# Substitutions in a minibinder against a molybdopterin synthase subunit

The target is the molybdopterin synthase sulfur carrier subunit from Planctomycetota.

Target sequence: MKIRVVTMGRHYHETEGLPEFLELQEAASLDDAIDRLGELLSPGASFPGSCLIAVSGKHVGTIASHSAVSLGDGDELMLLAPVAGG

Starting binder sequence: NLDANLTDKQIQALAKEQTEKIYRKPKKRLKIIRQLTRLYKEHFGASQDAEYLAELAEKNPERFKKAMNYLLQSMIPSGLASRAVKIVAEN

Modelled complex:
């Protein structure tokens, strides 16, 4: 199955190479998608734990703490990065 | 009762409504978003980028509406609904 990936945040250079669409196995979970996207990040990069996650219009939590969610074909995964705390 | 237990559908509807109100107030948009991100930080400890969101409203309204909607959806079930609605309404 295929999901759409949308990343947002002013200083999120680590996501420049992420695909707009991600191929996943059938019955993939949100955690599976996050793991696959993490593998595609630049070496040494990771998503901030406080990054907000939404699945097809519904807020599901953060990278660090989110609901268990099963994904379907055509779902949209959105990540909204916070400003780095100084 | 905005701070009562809301269903997921009610949360999404309220967030959409407030997002549209913010979008329709271009002169006040940044001020409103700054107050909302301050409220978010007080409750969750994370800084959201109000200037980025306000710029996004001009450059990519579709993405703005999604991002703002999701931010509001995180706040509504956390007991912040009436405060967030008041911020949007009073500006």
């Amino acid at each position: 199955m295929k999901i759409r990936v949308v990343t947002m945040g002013r200083h999120y250079h680590e996501t420049e190479g992420l695909p707009e669409f991600l191929e996943l196995q059938e019955a993939a979970s949100l955690d599976d998608a996050i793991d696959r996207l993490g593998e595609l990040l630049s070496p040494g990069a990771s998503f901030p734990g406080s990054c907000l996650i939404a699945v097809s219009g519904k807020h599901v939590g953060t990278i660090a703490s989110h609901s268990a969610v099963s994904l379907g074909d055509g779902d949209e995964l959105m990540l909204l990065a916070p400003v780095a705390g100084g | 009762n905005l701070d009562a237990n809301l269903t997921d559908k009610q949360i999404q509807a309220l967030a959409k409504e407030q997002t549209e109100k913010i979008y329709r107030k271009p002169k006040k948009r940044l001020k409103i978003i700054r107050q909302l991100t301050r409220l978010y930080k007080e409750h969750f400890g994370a800084s959201q980028d109000a200037e980025y969101l306000a710029e996004l409203a001009e450059k990519n309204p579709e993405r703005f509406k999604k991002a703002m909607n999701y931010l509001l959806q995180s706040m509504i079930p956390s007991g912040l609904a009436s405060r967030a609605v008041k911020i949007v309404a009073e500006n």

All structures and changes in binding described here are computed estimates, presumably reasonable but never measured.

## 1. p.Ala67Leu

The first step, p.Ala67Leu in binder helix 4, gives weaker predicted binding than the starting design. Ala67 rests against target Met8, whereas the leucine variant has no reliable placement on the target. Leucine is also nonpolar, so the likely difficulty is too much bulk in a space suited to a methyl group. The starting sequence remains the working design.

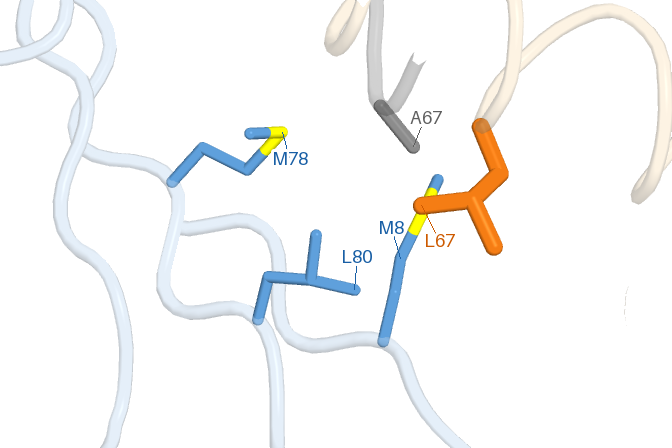
Close-up of p.Ala67Leu, with the old side chain in gray, the new one in orange and target Met8, Met78 and Leu80 in blue. In every panel, a dashed line is a polar contact in that particular model; the text counts only contacts that most of the models share.

## 2. p.Asp8Leu

With p.Asp8Leu in helix 1, the binder is predicted to bind more weakly. Binder Asp8 forms a salt bridge with target Lys58, which an uncharged leucine cannot do. Losing that attraction may be why the modelled complex becomes uncertain. Aspartate stays.

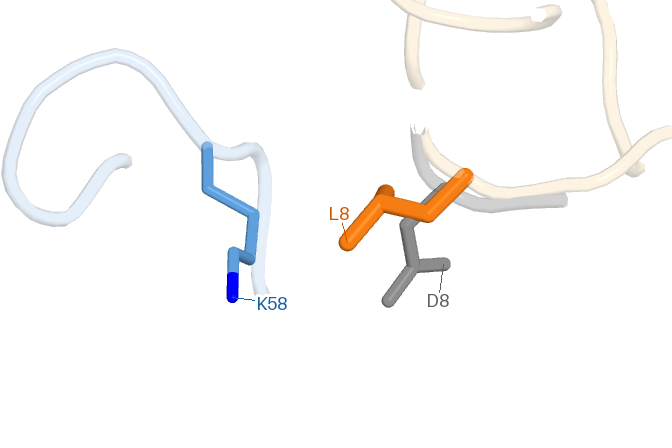
The p.Asp8Leu substitution beside target Lys58.

## 3. p.Asp49Glu

Predicted binding is weaker after p.Asp49Glu, in the loop before helix 3, and the substitution is dropped. Asp49 pairs with the positive charge of target Arg10 and lies against target Val83. Glutamate keeps the negative charge but carries it one methylene farther out, and the variant finds no dependable binding position. Charge alone appears insufficient here.

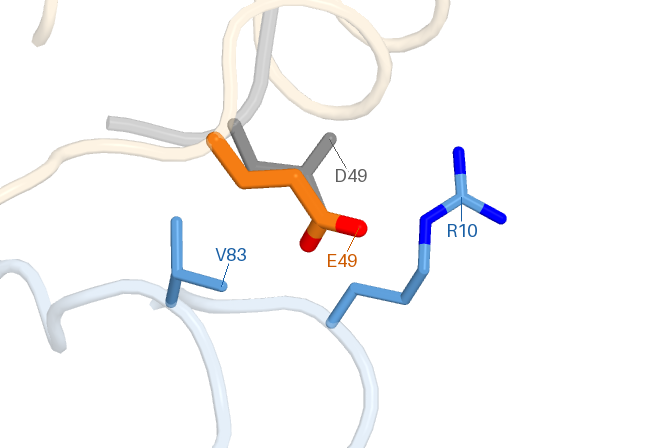
Target Arg10 and Val83 around p.Asp49Glu.

## 4. p.Asp49Ala

At the same loop position, p.Asp49Ala also weakens predicted binding. Alanine removes the carboxylate that pairs with target Arg10 and offers less surface to target Val83, and the arrangement of the two chains becomes doubtful. Taken with the glutamate result, this suggests that both the charge and the length of aspartate matter. The working design keeps Asp49.

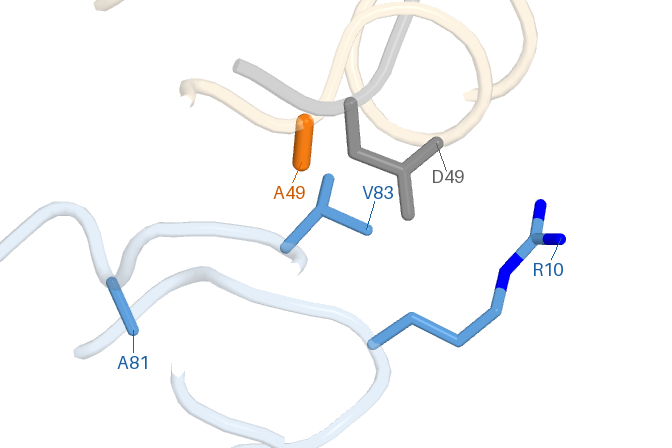
The p.Asp49Ala substitution with target Arg10, Ala81 and Val83.

## 5. p.Glu55Asp

Shortening an acidic side chain in helix 3 by p.Glu55Asp leaves predicted binding about the same. Glu55 makes a salt bridge with target Arg10, while Asp55 has no lasting contact with the target. Elsewhere, binder Tyr40 comes to rest on target Leu52. Either this bridge contributes little or the new packing offsets its loss. The substitution is not adopted.

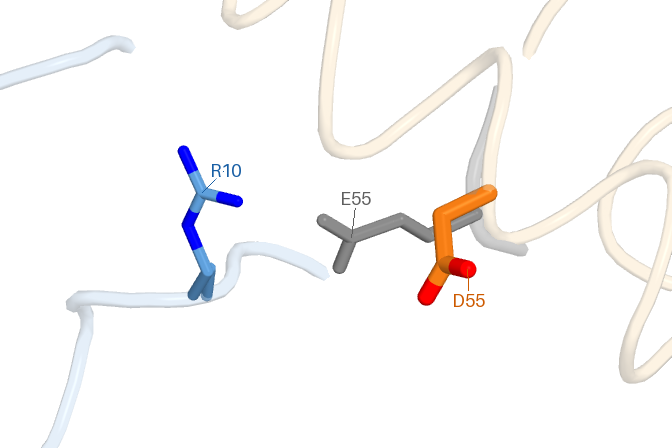
A view of p.Glu55Asp and target Arg10.

## 6. p.Gln48Val

The loop variant p.Gln48Val is predicted to bind more weakly than the working design and is set aside. Gln48 only grazes a nonpolar patch formed by target Leu52, Leu80, Ala81, Pro82 and Val83. Valine matches that chemistry, yet yields no trustworthy model of the complex. Its short side chain, branched next to the backbone, may constrain the loop without reaching the patch.

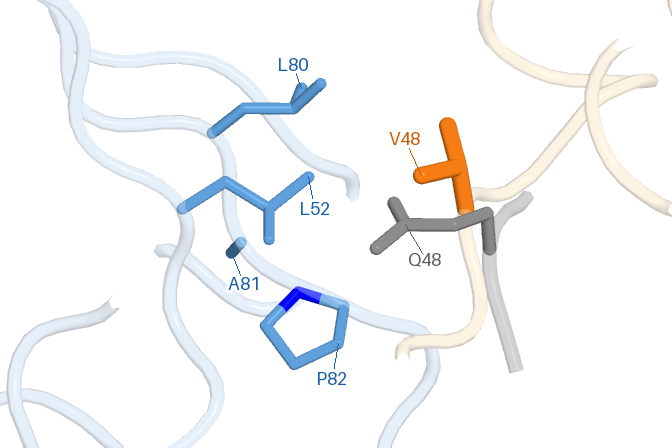
The p.Gln48Val substitution among target Leu52, Leu80, Ala81 and Pro82.

## 7. p.Asp49Pro

Introducing proline into the loop with p.Asp49Pro makes predicted binding weaker. The contacts of Asp49 with target Arg10 and Val83 give way to a poorly defined interface. Proline restricts the backbone, but stiffness need not be the cause, since alanine and glutamate also lose ground. The simplest inference is that the site favors a short acidic side chain, and Asp49 is retained.

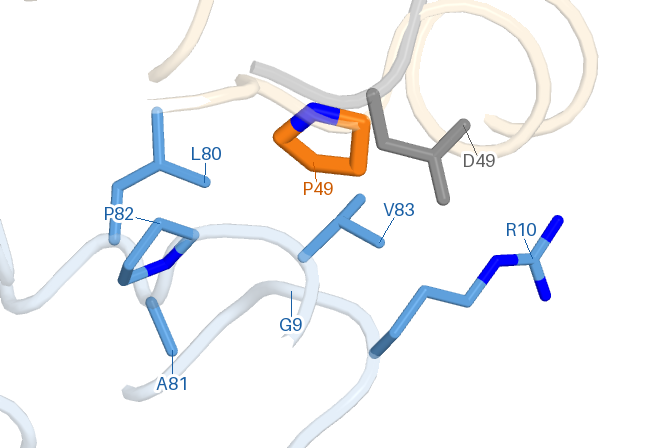
Close-up of p.Asp49Pro with target Gly9, Arg10 and Leu80 through Val83.

## 8. p.Lys66Asn

The binder carrying p.Lys66Asn in helix 4 is predicted to bind more weakly. Lys66 has mixed surroundings: it forms a salt bridge with target Glu76 but lies near the like charge of target Arg4. The shorter, neutral asparagine gives up both attraction and repulsion, and the variant cannot be positioned with confidence. The bridge is plausibly worth more than the repulsion costs. Lysine stays.

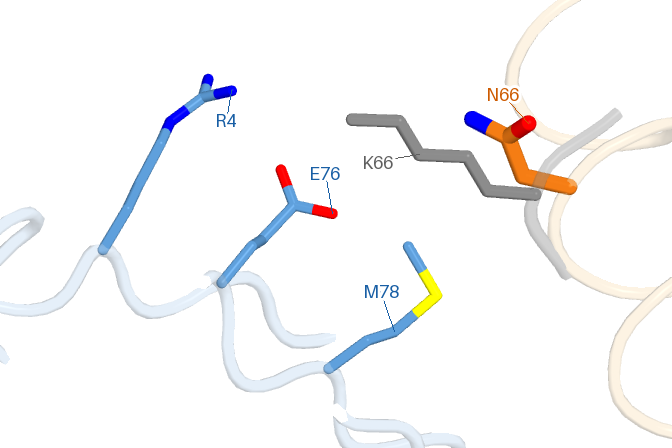
Target Arg4, Glu76 and Met78 around p.Lys66Asn.

## 9. p.Ala67Met

Weaker predicted binding follows p.Ala67Met in helix 4, so alanine is kept. The contact between Ala67 and target Met8 has no clear counterpart in the variant, whose placement is uncertain. Methionine is unbranched and more flexible than leucine, yet neither is tolerated. This supports the idea that the helix approaches the target too closely here for a large side chain.

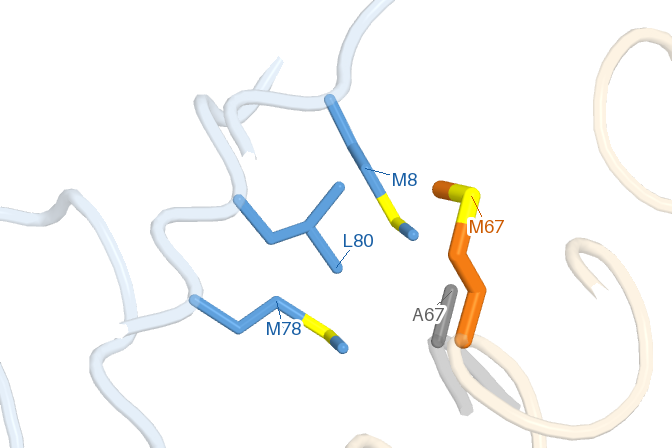
The p.Ala67Met substitution with target Met8, Met78 and Leu80.

## 10. p.Glu51Val

Predicted binding is essentially unchanged by p.Glu51Val in helix 3. Glutamate and valine alike merely brush target Arg10. An acidic residue near an arginine does not necessarily form a useful salt bridge, and this charge appears dispensable. The working design stays as it is.

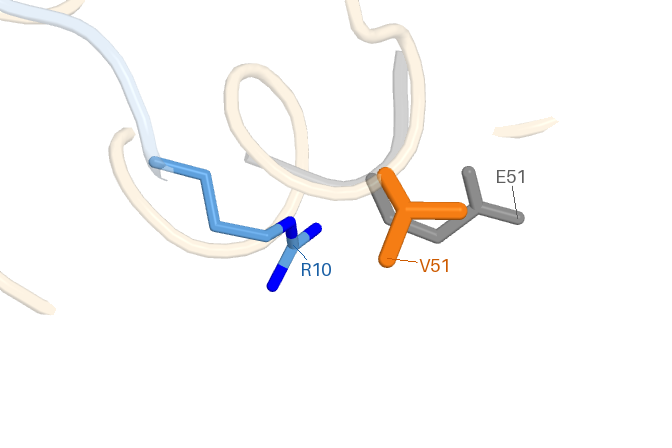
The p.Glu51Val substitution near target Arg10.

## 11. p.Gln48Glu

Turning a loop amide into an acid with p.Gln48Glu weakens predicted binding. Gln48 skims the nonpolar surface around target Leu52, Leu80 and Pro82, while the glutamate variant settles into no convincing complex. The two side chains are nearly the same size, which points to the charge: a carboxylate is costly to remove from water against such a surface. The substitution is discarded.

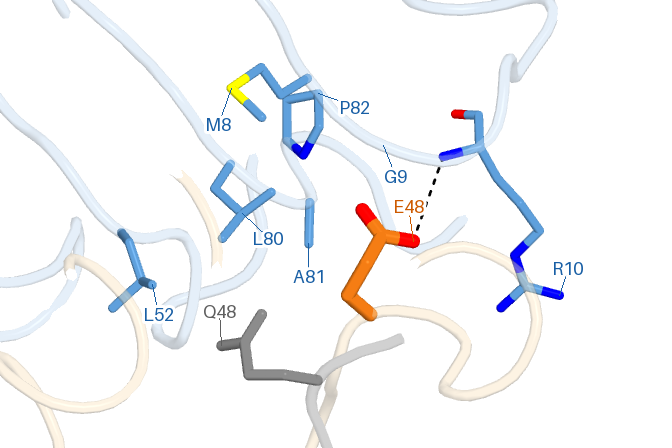
A view of p.Gln48Glu with target residues including Arg10, Leu52, Leu80 and Pro82.

## 12. p.Gln73Leu

After p.Gln73Leu in helix 4, the design is predicted to bind more weakly. Gln73 hydrogen-bonds to the backbone of target Gly57 and His59 and also leans on His59. Leucine could offer packing, but its side chain makes no hydrogen bonds, and the variant's orientation is left in doubt. These directional bonds probably help hold the helix in register. Gln73 is retained.

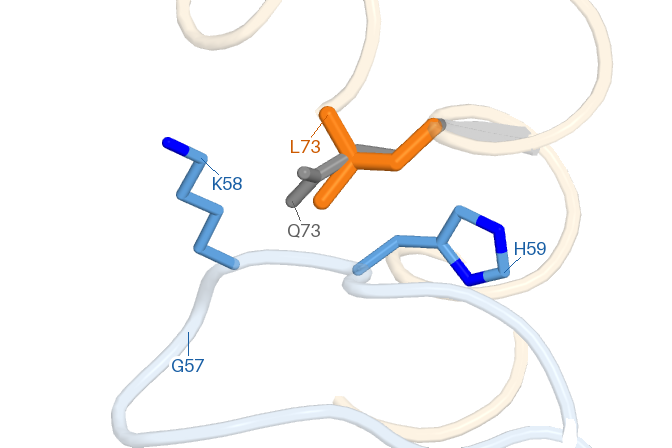
The p.Gln73Leu variant overlaid on the earlier design's pose, with target Gly57, Lys58 and His59.

## 13. p.Ile76Phe

Farther along helix 4, p.Ile76Phe makes no appreciable difference to predicted binding and is not carried forward. Neither isoleucine nor phenylalanine keeps up a contact with the target. The added nonpolar surface presumably brings nothing because it has no partner across the interface.

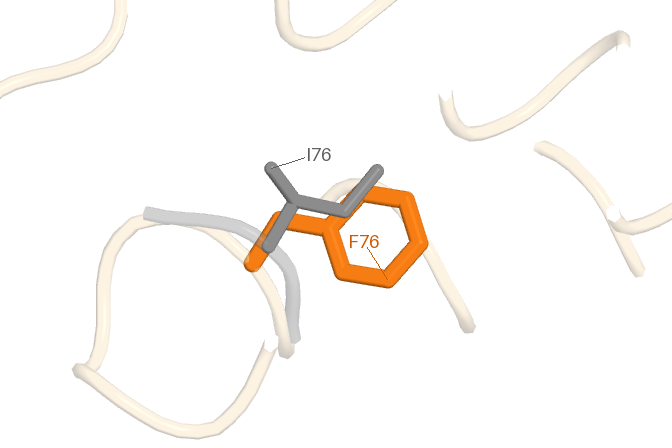
Close-up of p.Ile76Phe, with no target residue near enough to be drawn.

## 14. p.Gln48Phe

With p.Gln48Phe in the loop, the binder is predicted to bind far more tightly. Where glutamine makes only glancing contact, Phe48 packs against target Leu52, Leu80, Ala81 and Pro82. Binder Leu71 also gains a contact with target Leu52.

The ring seems to combine the reach that valine lacks with the nonpolar character that glutamine and glutamate lack, letting it shield the patch from water. A position that only just meets a hydrophobic surface can thus reward a larger side chain even when a small nonpolar one fares poorly. This variant becomes the working design.

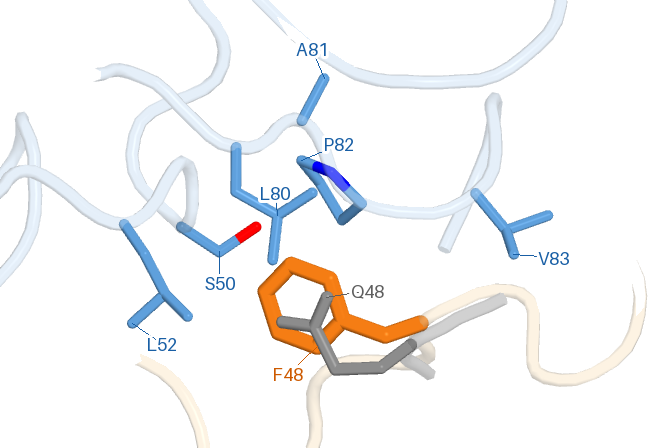
The p.Gln48Phe substitution among target Ser50, Leu52 and Leu80 through Val83.

## 15. p.Tyr70Leu

Predicted binding is much stronger again when p.Tyr70Leu, in helix 4, is added to the Phe48 design. Tyr70 lies against target Ala54, Gly57 and Met78 and hydrogen-bonds to the backbone of Gly57. Leu70 gives up Gly57, keeps Ala54 and Met78, and adds target Leu52, Ile53 and His59. Meanwhile, binder Tyr40 takes up contact with target Leu52 as binder Leu71 loses it.

The compact, branched leucine appears to fit this largely nonpolar face of the target's strands better than a long, flat ring does, enough to outweigh a lost hydrogen bond. The repacking around target Leu52 may contribute too. The working design now carries both Phe48 and Leu70.

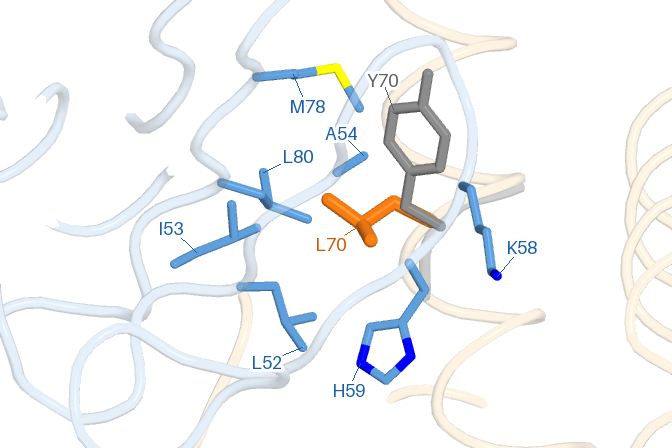
Close-up of p.Tyr70Leu with target residues including Leu52, Ile53, Ala54, His59 and Met78.

## 16. p.Glu51Asp

Against the new working design, p.Glu51Asp in helix 3 gives similar predicted binding. Aspartate, like glutamate, has only marginal contact with target Arg10. Together with the earlier valine result, this suggests that neither charge nor length matters much at this peripheral position. Glu51 is kept.

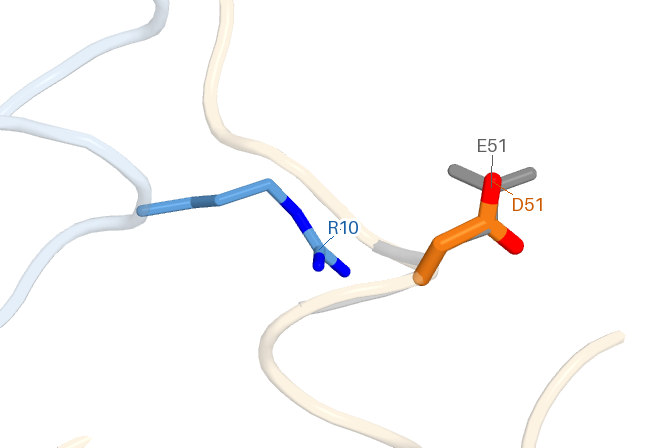
Target Arg10 beside p.Glu51Asp.

## 17. p.Phe48Met

The loop variant p.Phe48Met is predicted to bind about as tightly as the working design. Met48 preserves the packing on target Leu52 and Pro82 but not that on Leu80 and Ala81. An aromatic ring therefore seems unnecessary, provided the side chain is nonpolar and long enough to reach the patch. With no clear gain from methionine, Phe48 stays.

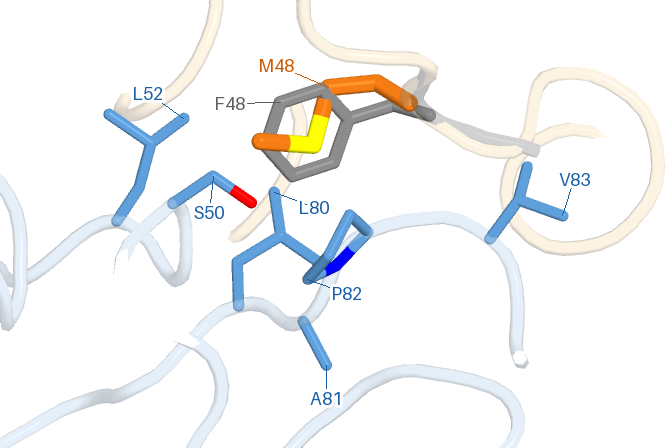
The p.Phe48Met substitution with target Ser50, Leu52 and Leu80 through Val83.

## 18. p.Arg63Glu

Reversing a charge in helix 4 by p.Arg63Glu leaves predicted binding roughly level. Arg63 rests on target Val6 and Met8, close to the positive charge of target Arg4. Glu63 removes that repulsion and still meets Met8, but it loses Val6 and forms no salt bridge with Arg4. The effects may cancel, or each may be small. The substitution is not adopted.

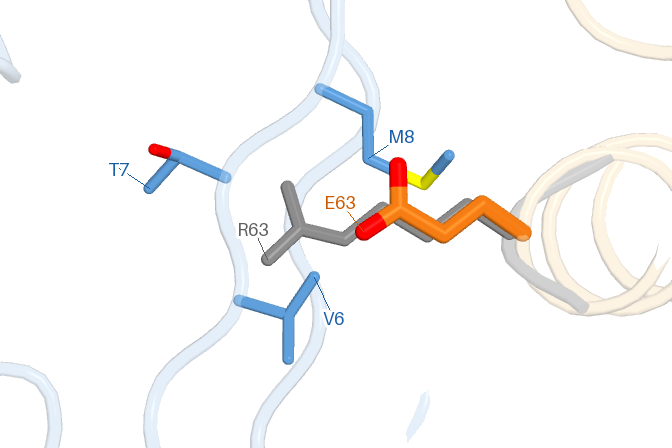
A view of p.Arg63Glu with target Val6, Thr7 and Met8.

## The final design

The best design combines p.Gln48Phe/p.Tyr70Leu. It is predicted to bind far more tightly than the starting design, and its interface is modelled with confidence.

Final binder sequence: NLDANLTDKQIQALAKEQTEKIYRKPKKRLKIIRQLTRLYKEHFGASFDAEYLAELAEKNPERFKKAMNLLLQSMIPSGLASRAVKIVAEN

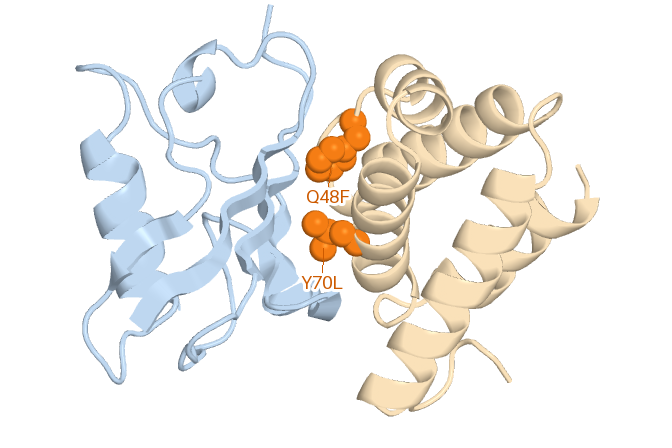
The whole final complex, with the target in pale blue, the binder in pale orange and the side chains that differ from the start as orange spheres.

## What this target wants from a binder

The predictions favor well-fitted nonpolar packing around target Leu52. Binder position 48 does best with a long hydrophobic side chain, phenylalanine or methionine, that reaches target Leu52 and Pro82. At position 70, at least alongside Phe48, leucine is preferred to tyrosine against the strand surface that includes target Ala54 and Met78. At position 67, facing target Met8 and Leu80, the small alanine is favored.

Around this core, the predictions favor keeping specific polar partners: binder Asp8 with target Lys58, binder Asp49 with target Arg10, binder Lys66 with target Glu76, and binder Gln73 with the backbone of target Gly57 and His59. The final model also places binder Tyr40 on target Leu52, binder Tyr52 across target Met8 to Arg10, and binder Ser74 on target His59, with a backbone hydrogen bond between binder Ser47 and target Val83. No substitution tests these latter contacts.

The changes tried at binder positions 51, 55, 63 and 76 make little predicted difference. The ones to avoid are bulk at position 67, a short branched or acidic side chain at 48, replacement of Asp49 even by glutamate, and loss of the charged or hydrogen-bonding groups at 8, 66 and 73.